# Antibody variants against an AMIN-like domain from Allokutzneria

The target was an AMIN-like domain-containing protein from Allokutzneria, possibly a single domain of it, and the binder was an antibody Fv.

Target sequence: MWRTTPAYLALALSAVIACGQQAPTGRASNAPPMTSTTVPTSSTSTVPDPVGAAVLSAIRVGSHSGHDRVVFEFRGRPPTHHAAYVDRVTRDGSGDPVPLQGTAFLQITLHGATMDNSFQETDPTRVLRYDGPRRLTPELPVLREVAEAGDFEADLTFGLGLARRTPVRVFVLTNPTRVVVDLAQ

Starting Fv: VH: EVQLVQSGAEVKKPGESLKISCKGSGYTSKFKSMGWVRQMPGKGLEWMGIINTRIGVIRYSPSFQGQVTISADKSITTAYLQWSSLKASDTAMYYCARRIPKKSGPAFSLWGQGTLVTVSS VL: DIVMTQTPLSSPVTLGQPASISCRSSQSVVNSNGISELSWLQQRPGQPPRLLIYEGSNRASGVPDRFSGSGAGTDFTLKISRVEAEDVGVYYCMQILMLLKTFGGGTKVEIK

Here is the predicted structure of the unmutated complex.
């Protein structure tokens, strides 16, 4: 019986030409250790931001005046996005249904994004992995569920279960990179 | 009906350049990623590298780094594998592979028919 | 590199009898979702590889149910419950967890 730990491979990042350009953010997590008493956690703040696919770091949900909001926060350059109402959300790859609460279902696809960048890294110390929940069931006026629905070839998909079909606005913020989904109440 | 169509067999001499192609047929023309695999005569499969056009990344296995060039055309409909100077040891079958261009399809579920490259004096 | 070791190298099988092929990885091929990124390919004589099994145990579209995959983490098995003449060929395991995809050395299934 061999190891069950995540697969890491040694070796340096190649100098890579990226299609989606953004400014380097190389000050993240690389501060000299002698100037800080803070110890990074398991996904360590010392790993540089990725040059390839952006890596999910947080999912936040909340209700605001006039809308419910989902924020997908990333390390790296902004992904592009596509949102569409669908009759049902299916998992990218297997095609299996992704069960969601609600009566209306929104599929969000994030191009150039992943939860785990090991598919593009040869050096295991440069692997970033999202360790947070992949399914959230908030009790909000419109948003009832957020569920991961596939992470494949730098396309990251989520399904949103909604109490009803509503106008949607999706936009990107930077510093840090965030994809924001607003659902009219 | 969905296919990857590779360019035809090549017979070359050592030192010559070569560029072989892999293009989708029977679906929307753009690809997200394309891998290249070598099979030397009578041998197993070897991963050569991958281009991911969604994130602009080209990566090679170490034994192929600097030995070949993987690229795509501007319209991202054709992937290429290219040598600047062929060696006899490049004699092999070369395959391209990707995910079938459906919303739900497993990785490397679609393979090209192969391009036989023969390099001899 | 994740090294993939296949056994046996050759599996001569009487028509209609089962075949079993083992694949072991040098380290875990489990992704952050707990899914083993392990595929099985079939290569019939003179043909390109064909995906049989993905994620350890899922049959690809059009693959007969006599093919089954099992295992997780580092130890994987492909079984053919009743070998048919069309099953002759070489079978490869492949890990796709990391950037550097790697193949097992192959197992030749042939009718004896």

The site combined two aromatic target residues, F119 and F152, with acidic neighbours including E121, E153 and D155. Much of it lay in loops, with a short helical stretch at S118 to Q120. The starting heavy chain faced the region around target F152, while the light chain reached S118 to T122.

All structures and outcomes here came from computational prediction, and none was checked by experiment. Numbering runs sequentially along each chain, not by an antibody scheme, and binder residues are marked heavy-chain or light-chain. Each variant was built from and compared with the template, the best design up to that point.

## The heavy-chain loops around target F119 and E153

The first variant combined heavy-chain N52F in CDR-H2 with A107M in CDR-H3. The asparagine had grazed target F119, E153 and A154, and the alanine had rested against F152. By prediction, the pair likely made the Fv a much tighter binder, and it became the template. The phenylalanine packed against target F119 and E153, whereas the methionine only brushed E153. The pose shifted, bringing heavy-chain I55 onto target F119 and removing backbone hydrogen bonds to target R77, S118 and R134. Better burial of F119 may have outweighed those losses, although this variant did not separate the two substitutions.

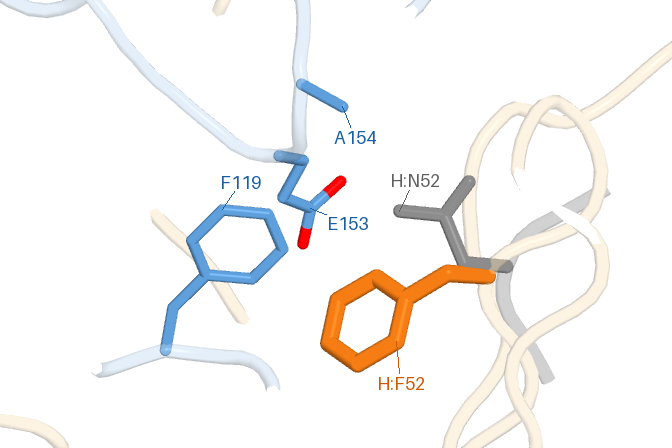
Heavy-chain N52F, with the old side chain gray, the new one orange, and target F119, E153 and A154 blue. These views use one predicted model apiece and draw its polar contacts as dashes; the text follows the consensus of the predictions, so the two can differ.

Heavy-chain S33L and V57L replaced a CDR-H1 serine hydrogen-bonded to target E153 and a CDR-H2 valine lying against Q120. Our model estimated that the pair greatly diminished binding, so the template was kept. The complex could not be modelled reliably. Leucine cannot supply the serine's hydrogen bond and adds bulk at both positions, so either change could have been responsible.

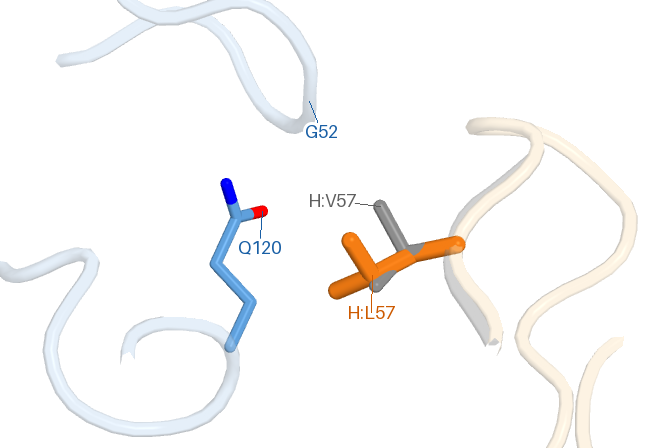
Heavy-chain V57L, laid onto the template's pose, with target G52 and Q120.

Heavy-chain R54S shortened a CDR-H2 arginine that had leaned on target H111. There was reason to expect that it made binding neither stronger nor weaker, and it was not carried forward. The serine only skimmed target E153 and A154, which suggested that the arginine's contact had contributed little.

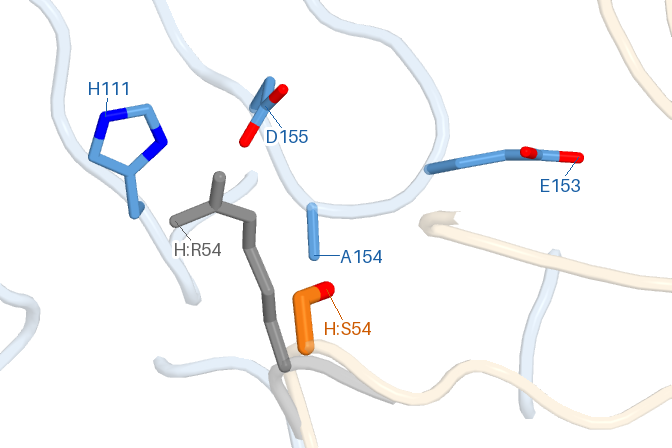
Heavy-chain R54S with target H111, E153, A154 and D155.

In CDR-H3, heavy-chain G105S was paired with M107Y. The glycine had made no consistent contact, and the methionine had just reached target E153. The pair was expected to leave the strength of the complex about unchanged, and the template stayed. The tyrosine lay against target F152 and E153, while the serine found no steady partner. The added aromatic contact brought no evident net benefit.

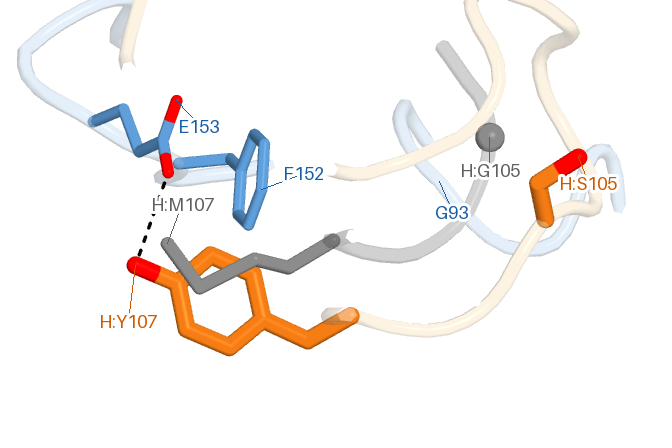
Heavy-chain M107Y and G105S with target G93, F152 and E153.

## CDR-H2 and the target helix

Heavy-chain F52H exchanged the ring that sat against target F119 and E153 for an imidazole. Once it was made, the predicted interaction was severely undermined, and the phenylalanine was retained. No dependable binding geometry emerged. Histidine, like the original asparagine, is smaller and more polar than phenylalanine, so the position appeared to prefer a hydrophobic partner for target F119.

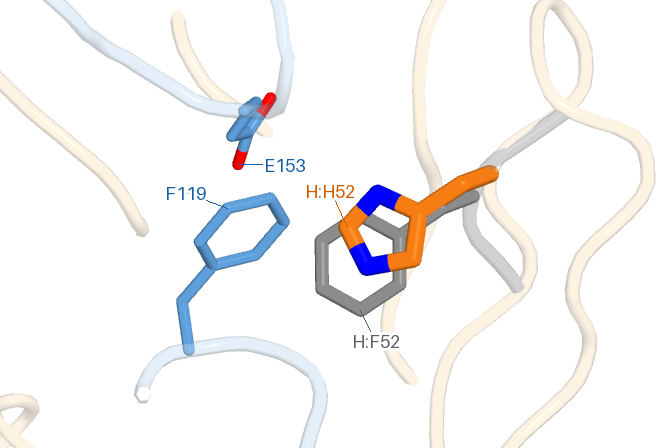
Heavy-chain F52H with target F119 and E153.

Heavy-chain R59T replaced an arginine that had donated a hydrogen bond to the backbone of target Q120. In the model, this likely made the Fv a far looser binder, and it was set aside. Its placement on the target was uncertain. Threonine was probably too short to span the distance the arginine had covered.

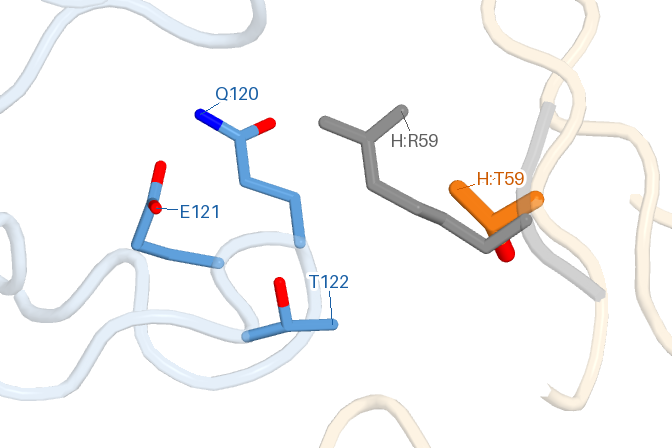
Heavy-chain R59T with target Q120, E121 and T122.

Heavy-chain R54Y and R59N changed both the arginine on target H111 and the one bonded to Q120. Our model estimated that they diminished binding, and neither was kept. The tyrosine had no stable contact, and the asparagine only grazed target T122. Heavy-chain I55 left target G52, while light-chain S32 gained contacts with D116 and R129. Losing the bond to Q120 was a plausible cause, though the tyrosine's share was unknown.

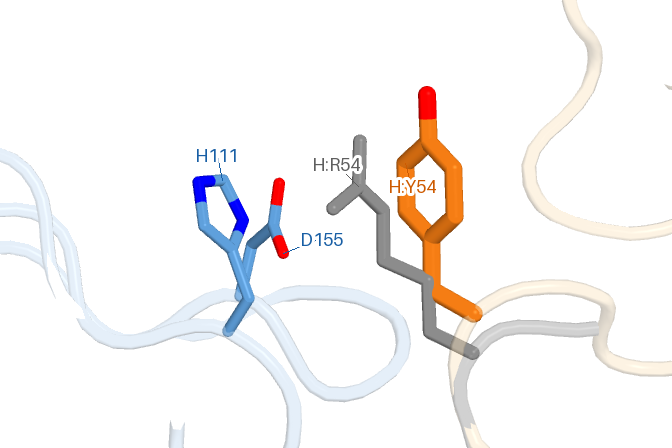
Heavy-chain R54Y with target H111 and D155.

Heavy-chain I55M altered a residue nestled among target G52, A53, G112, F119 and A154. There was reason to expect weaker binding, so the isoleucine stayed. Methionine kept A53, G112 and A154 but lost G52 and F119. Heavy-chain F52 also traded target E153 for Q120, and light-chain M98 reached target P124. A compact, branched side chain probably fitted this hollow better than a long, flexible one.

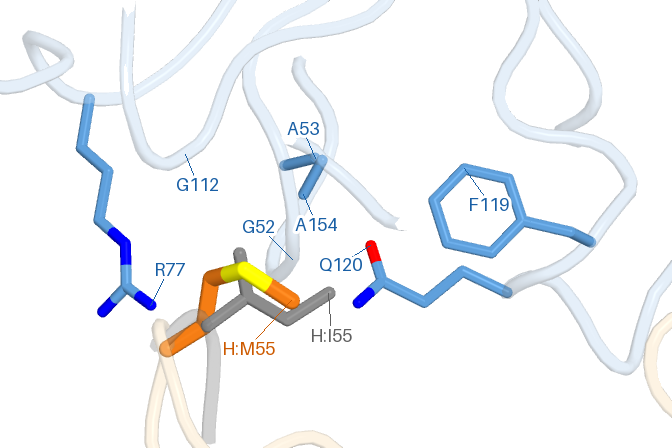
Heavy-chain I55M with target residues including G52, A53, G112, F119 and A154.

## Heavy-chain contacts across the target loops

Heavy-chain S104F replaced a CDR-H3 serine that had lightly touched target D92 and G93. The substitution was expected to leave the complex about as stable as before, and it was not adopted. The new ring packed against target D92, G93 and F152. These contacts did not explain why no gain followed.

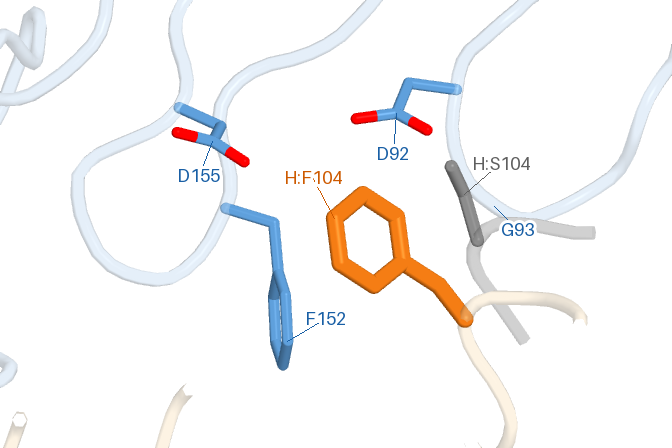
Heavy-chain S104F with target D92, G93, F152 and D155.

Heavy-chain I55H put a histidine where isoleucine had contacted target G52, A53, G112, F119 and A154. With this change, the computed interaction was greatly weakened, and the template was retained. The model gave no trustworthy arrangement of the complex. A flat, polar ring was presumably a poor match for a surface made of glycines, alanines and a phenylalanine.

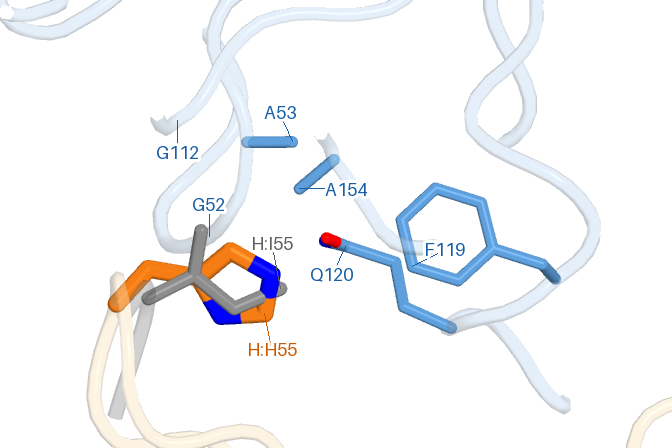
Heavy-chain I55H, laid onto the template's pose, with target G52, A53, G112, F119, Q120 and A154.

Heavy-chain R59V exchanged the arginine bonded to the target Q120 backbone for a small hydrophobic residue. The prediction was that this likely made a much looser binder, and the arginine remained. The Fv could not be positioned with confidence. Valine's side chain cannot form a hydrogen bond, and the threonine and asparagine variants suggested that polarity without length was also insufficient.

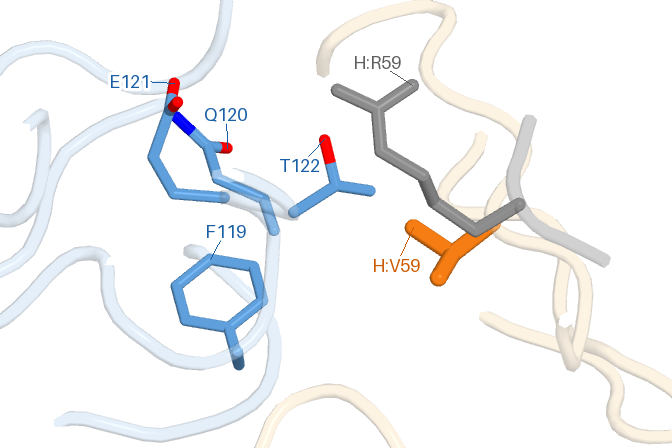
Heavy-chain R59V with target F119, Q120, E121 and T122.

Heavy-chain S33V came with G105Q. The serine had hydrogen-bonded to target E153, and the glycine had lacked a regular partner. Our model estimated that the pair reduced binding, and it was dropped. Valine touched E153 without bonding to it, and glutamine brushed target G93. Heavy-chain F52 lost its contact with E153, although heavy-chain R99 gained a salt bridge to it, and heavy-chain K103 and S104 bonded to target T90 and S94, respectively. Replacing a hydroxyl beside a carboxylate may have cost more than these gains returned, but neither substitution was isolated.

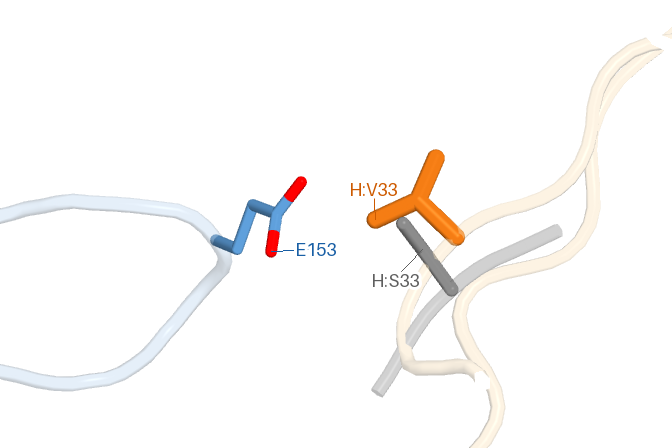
Heavy-chain S33V with target E153.

Heavy-chain K32N and I55F changed a CDR-H1 lysine salt-bridged to target D155 and the isoleucine seated among G52, A53, G112, F119 and A154. There was reason to expect much weaker binding, and the template stood. No reliable structure of the complex was obtained. The lost charge pair, crowding by the larger ring, or both could have accounted for this.

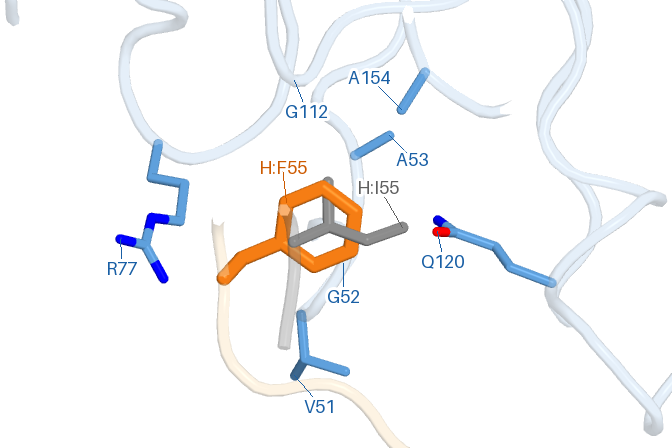
Heavy-chain I55F with target residues including G52, A53, R77, G112 and A154.

## CDR-L3, CDR-H3 and their neighbours

Light-chain L99A trimmed a CDR-L3 leucine that, in the template, had rested on target T122. It was expected to strengthen the complex considerably, and this variant became the template. The alanine packed against target Q120 and E121 and formed a backbone-to-backbone hydrogen bond with E121. Heavy-chain F52 gained contact with target Q120, heavy-chain R59 reached T122, and light-chain S32 bonded to D116. The smaller side chain probably let this stretch of the target settle closer to both chains.

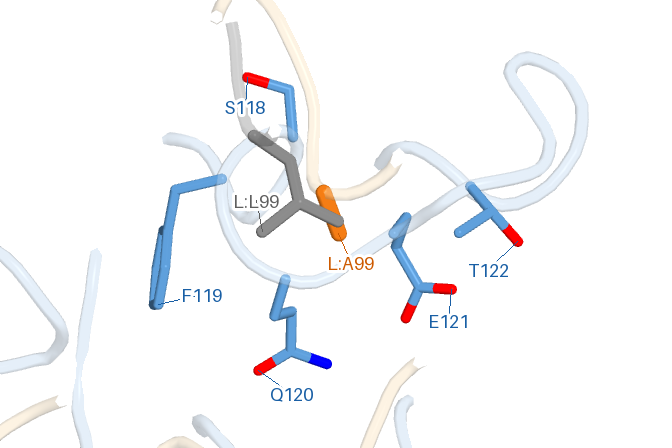
Light-chain L99A with target S118, F119, Q120, E121 and T122.

Heavy-chain M107A restored the starting residue in place of a methionine that had only grazed target F152 and E153. Once it was made, the predicted interaction was strengthened, and the variant became the template. The alanine made no lasting contact itself, but heavy-chain K32 now lay against target E153, while light-chain M98 lost S118. Removing bulk may have let neighbouring residues fit better. The result also pointed to heavy-chain N52F as the useful half of the first variant, although the background had since changed.

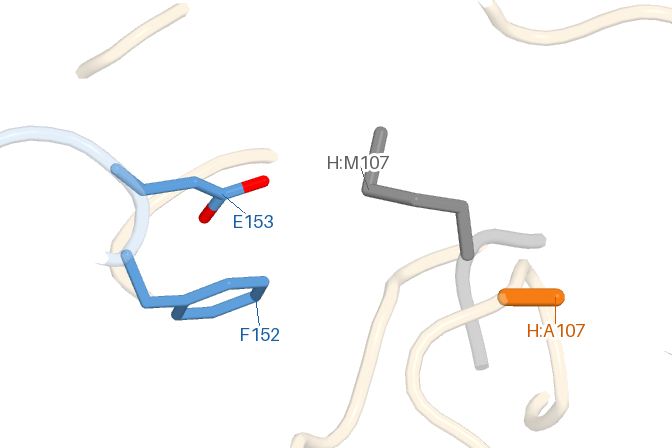
Heavy-chain M107A with target F152 and E153.

Heavy-chain S33Y was combined with light-chain A99E. The serine had bonded to target E153, and the alanine had sat against Q120 and E121, bonding to the latter's backbone. The pair was expected to weaken the complex greatly and was not kept. The binding mode was left unresolved. Both substitutions enlarged small interface residues, and the glutamate would have brought negative charge near target E121, so either might have disrupted the fit.

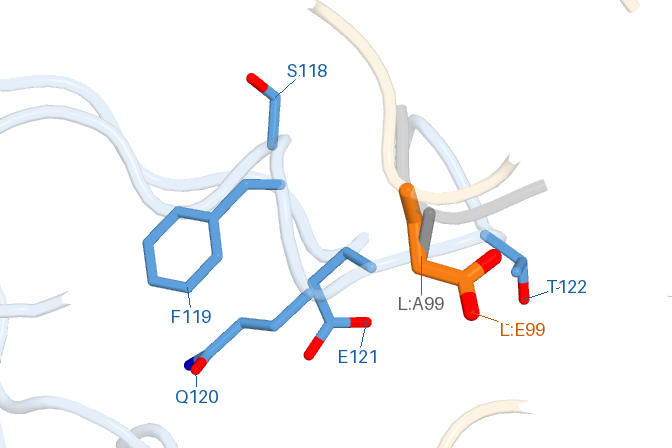
Light-chain A99E with target S118, F119, Q120, E121 and T122.

Heavy-chain P101A replaced a CDR-H3 proline in contact with target G93 and F152. As modelled, it likely made the Fv neither tighter nor looser, and the template was unchanged. The alanine kept F152 and lost G93, suggesting that neither the proline's rigidity nor its contact with G93 was essential.

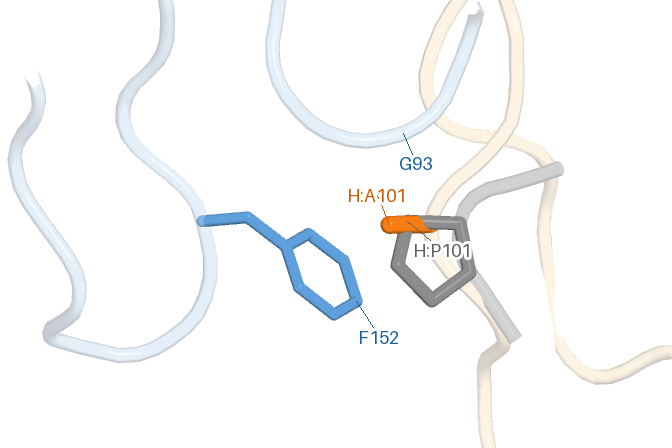
Heavy-chain P101A with target G93 and F152.

## The interface as a whole

The best design carried heavy-chain N52F and light-chain L99A, with heavy-chain position 107 back at alanine. It was predicted to bind far better than the starting Fv, and its interface was modelled with confidence.

Final Fv: VH: EVQLVQSGAEVKKPGESLKISCKGSGYTSKFKSMGWVRQMPGKGLEWMGIIFTRIGVIRYSPSFQGQVTISADKSITTAYLQWSSLKASDTAMYYCARRIPKKSGPAFSLWGQGTLVTVSS VL: DIVMTQTPLSSPVTLGQPASISCRSSQSVVNSNGISELSWLQQRPGQPPRLLIYEGSNRASGVPDRFSGSGAGTDFTLKISRVEAEDVGVYYCMQILMALKTFGGGTKVEIK

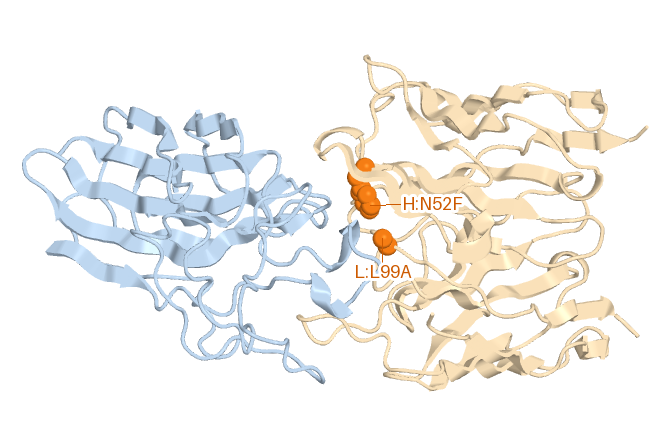
The whole final complex, with the target pale blue, the binder pale orange and side chains that differ from the start as orange spheres.

The predictions favored a hydrophobic CDR-H2 centre against target F119, with phenylalanine at heavy-chain 52 and a compact, branched isoleucine at heavy-chain 55. Beside it, they favored the reach of heavy-chain R59, which in the final complex bonded to the target Q120 backbone and formed a salt bridge with E121. Heavy-chain S33 and K32 supplied a small hydrogen-bond donor for target E153 and a positive charge for D155, although both were changed only in paired substitutions.

Small size was favored at light-chain 99, where alanine came with a backbone bond to target E121, and at heavy-chain 107. Heavy-chain 54, 101 and 104 tolerated the single substitutions tried, and extra aromatic packing on target F152 gave no predicted gain. The predictions argued against polar residues at heavy-chain 52 or 55, reshaping heavy-chain I55, and shortening heavy-chain R59. Less certainly, they also argued against bulk at heavy-chain 33 and an acidic side chain at light-chain 99.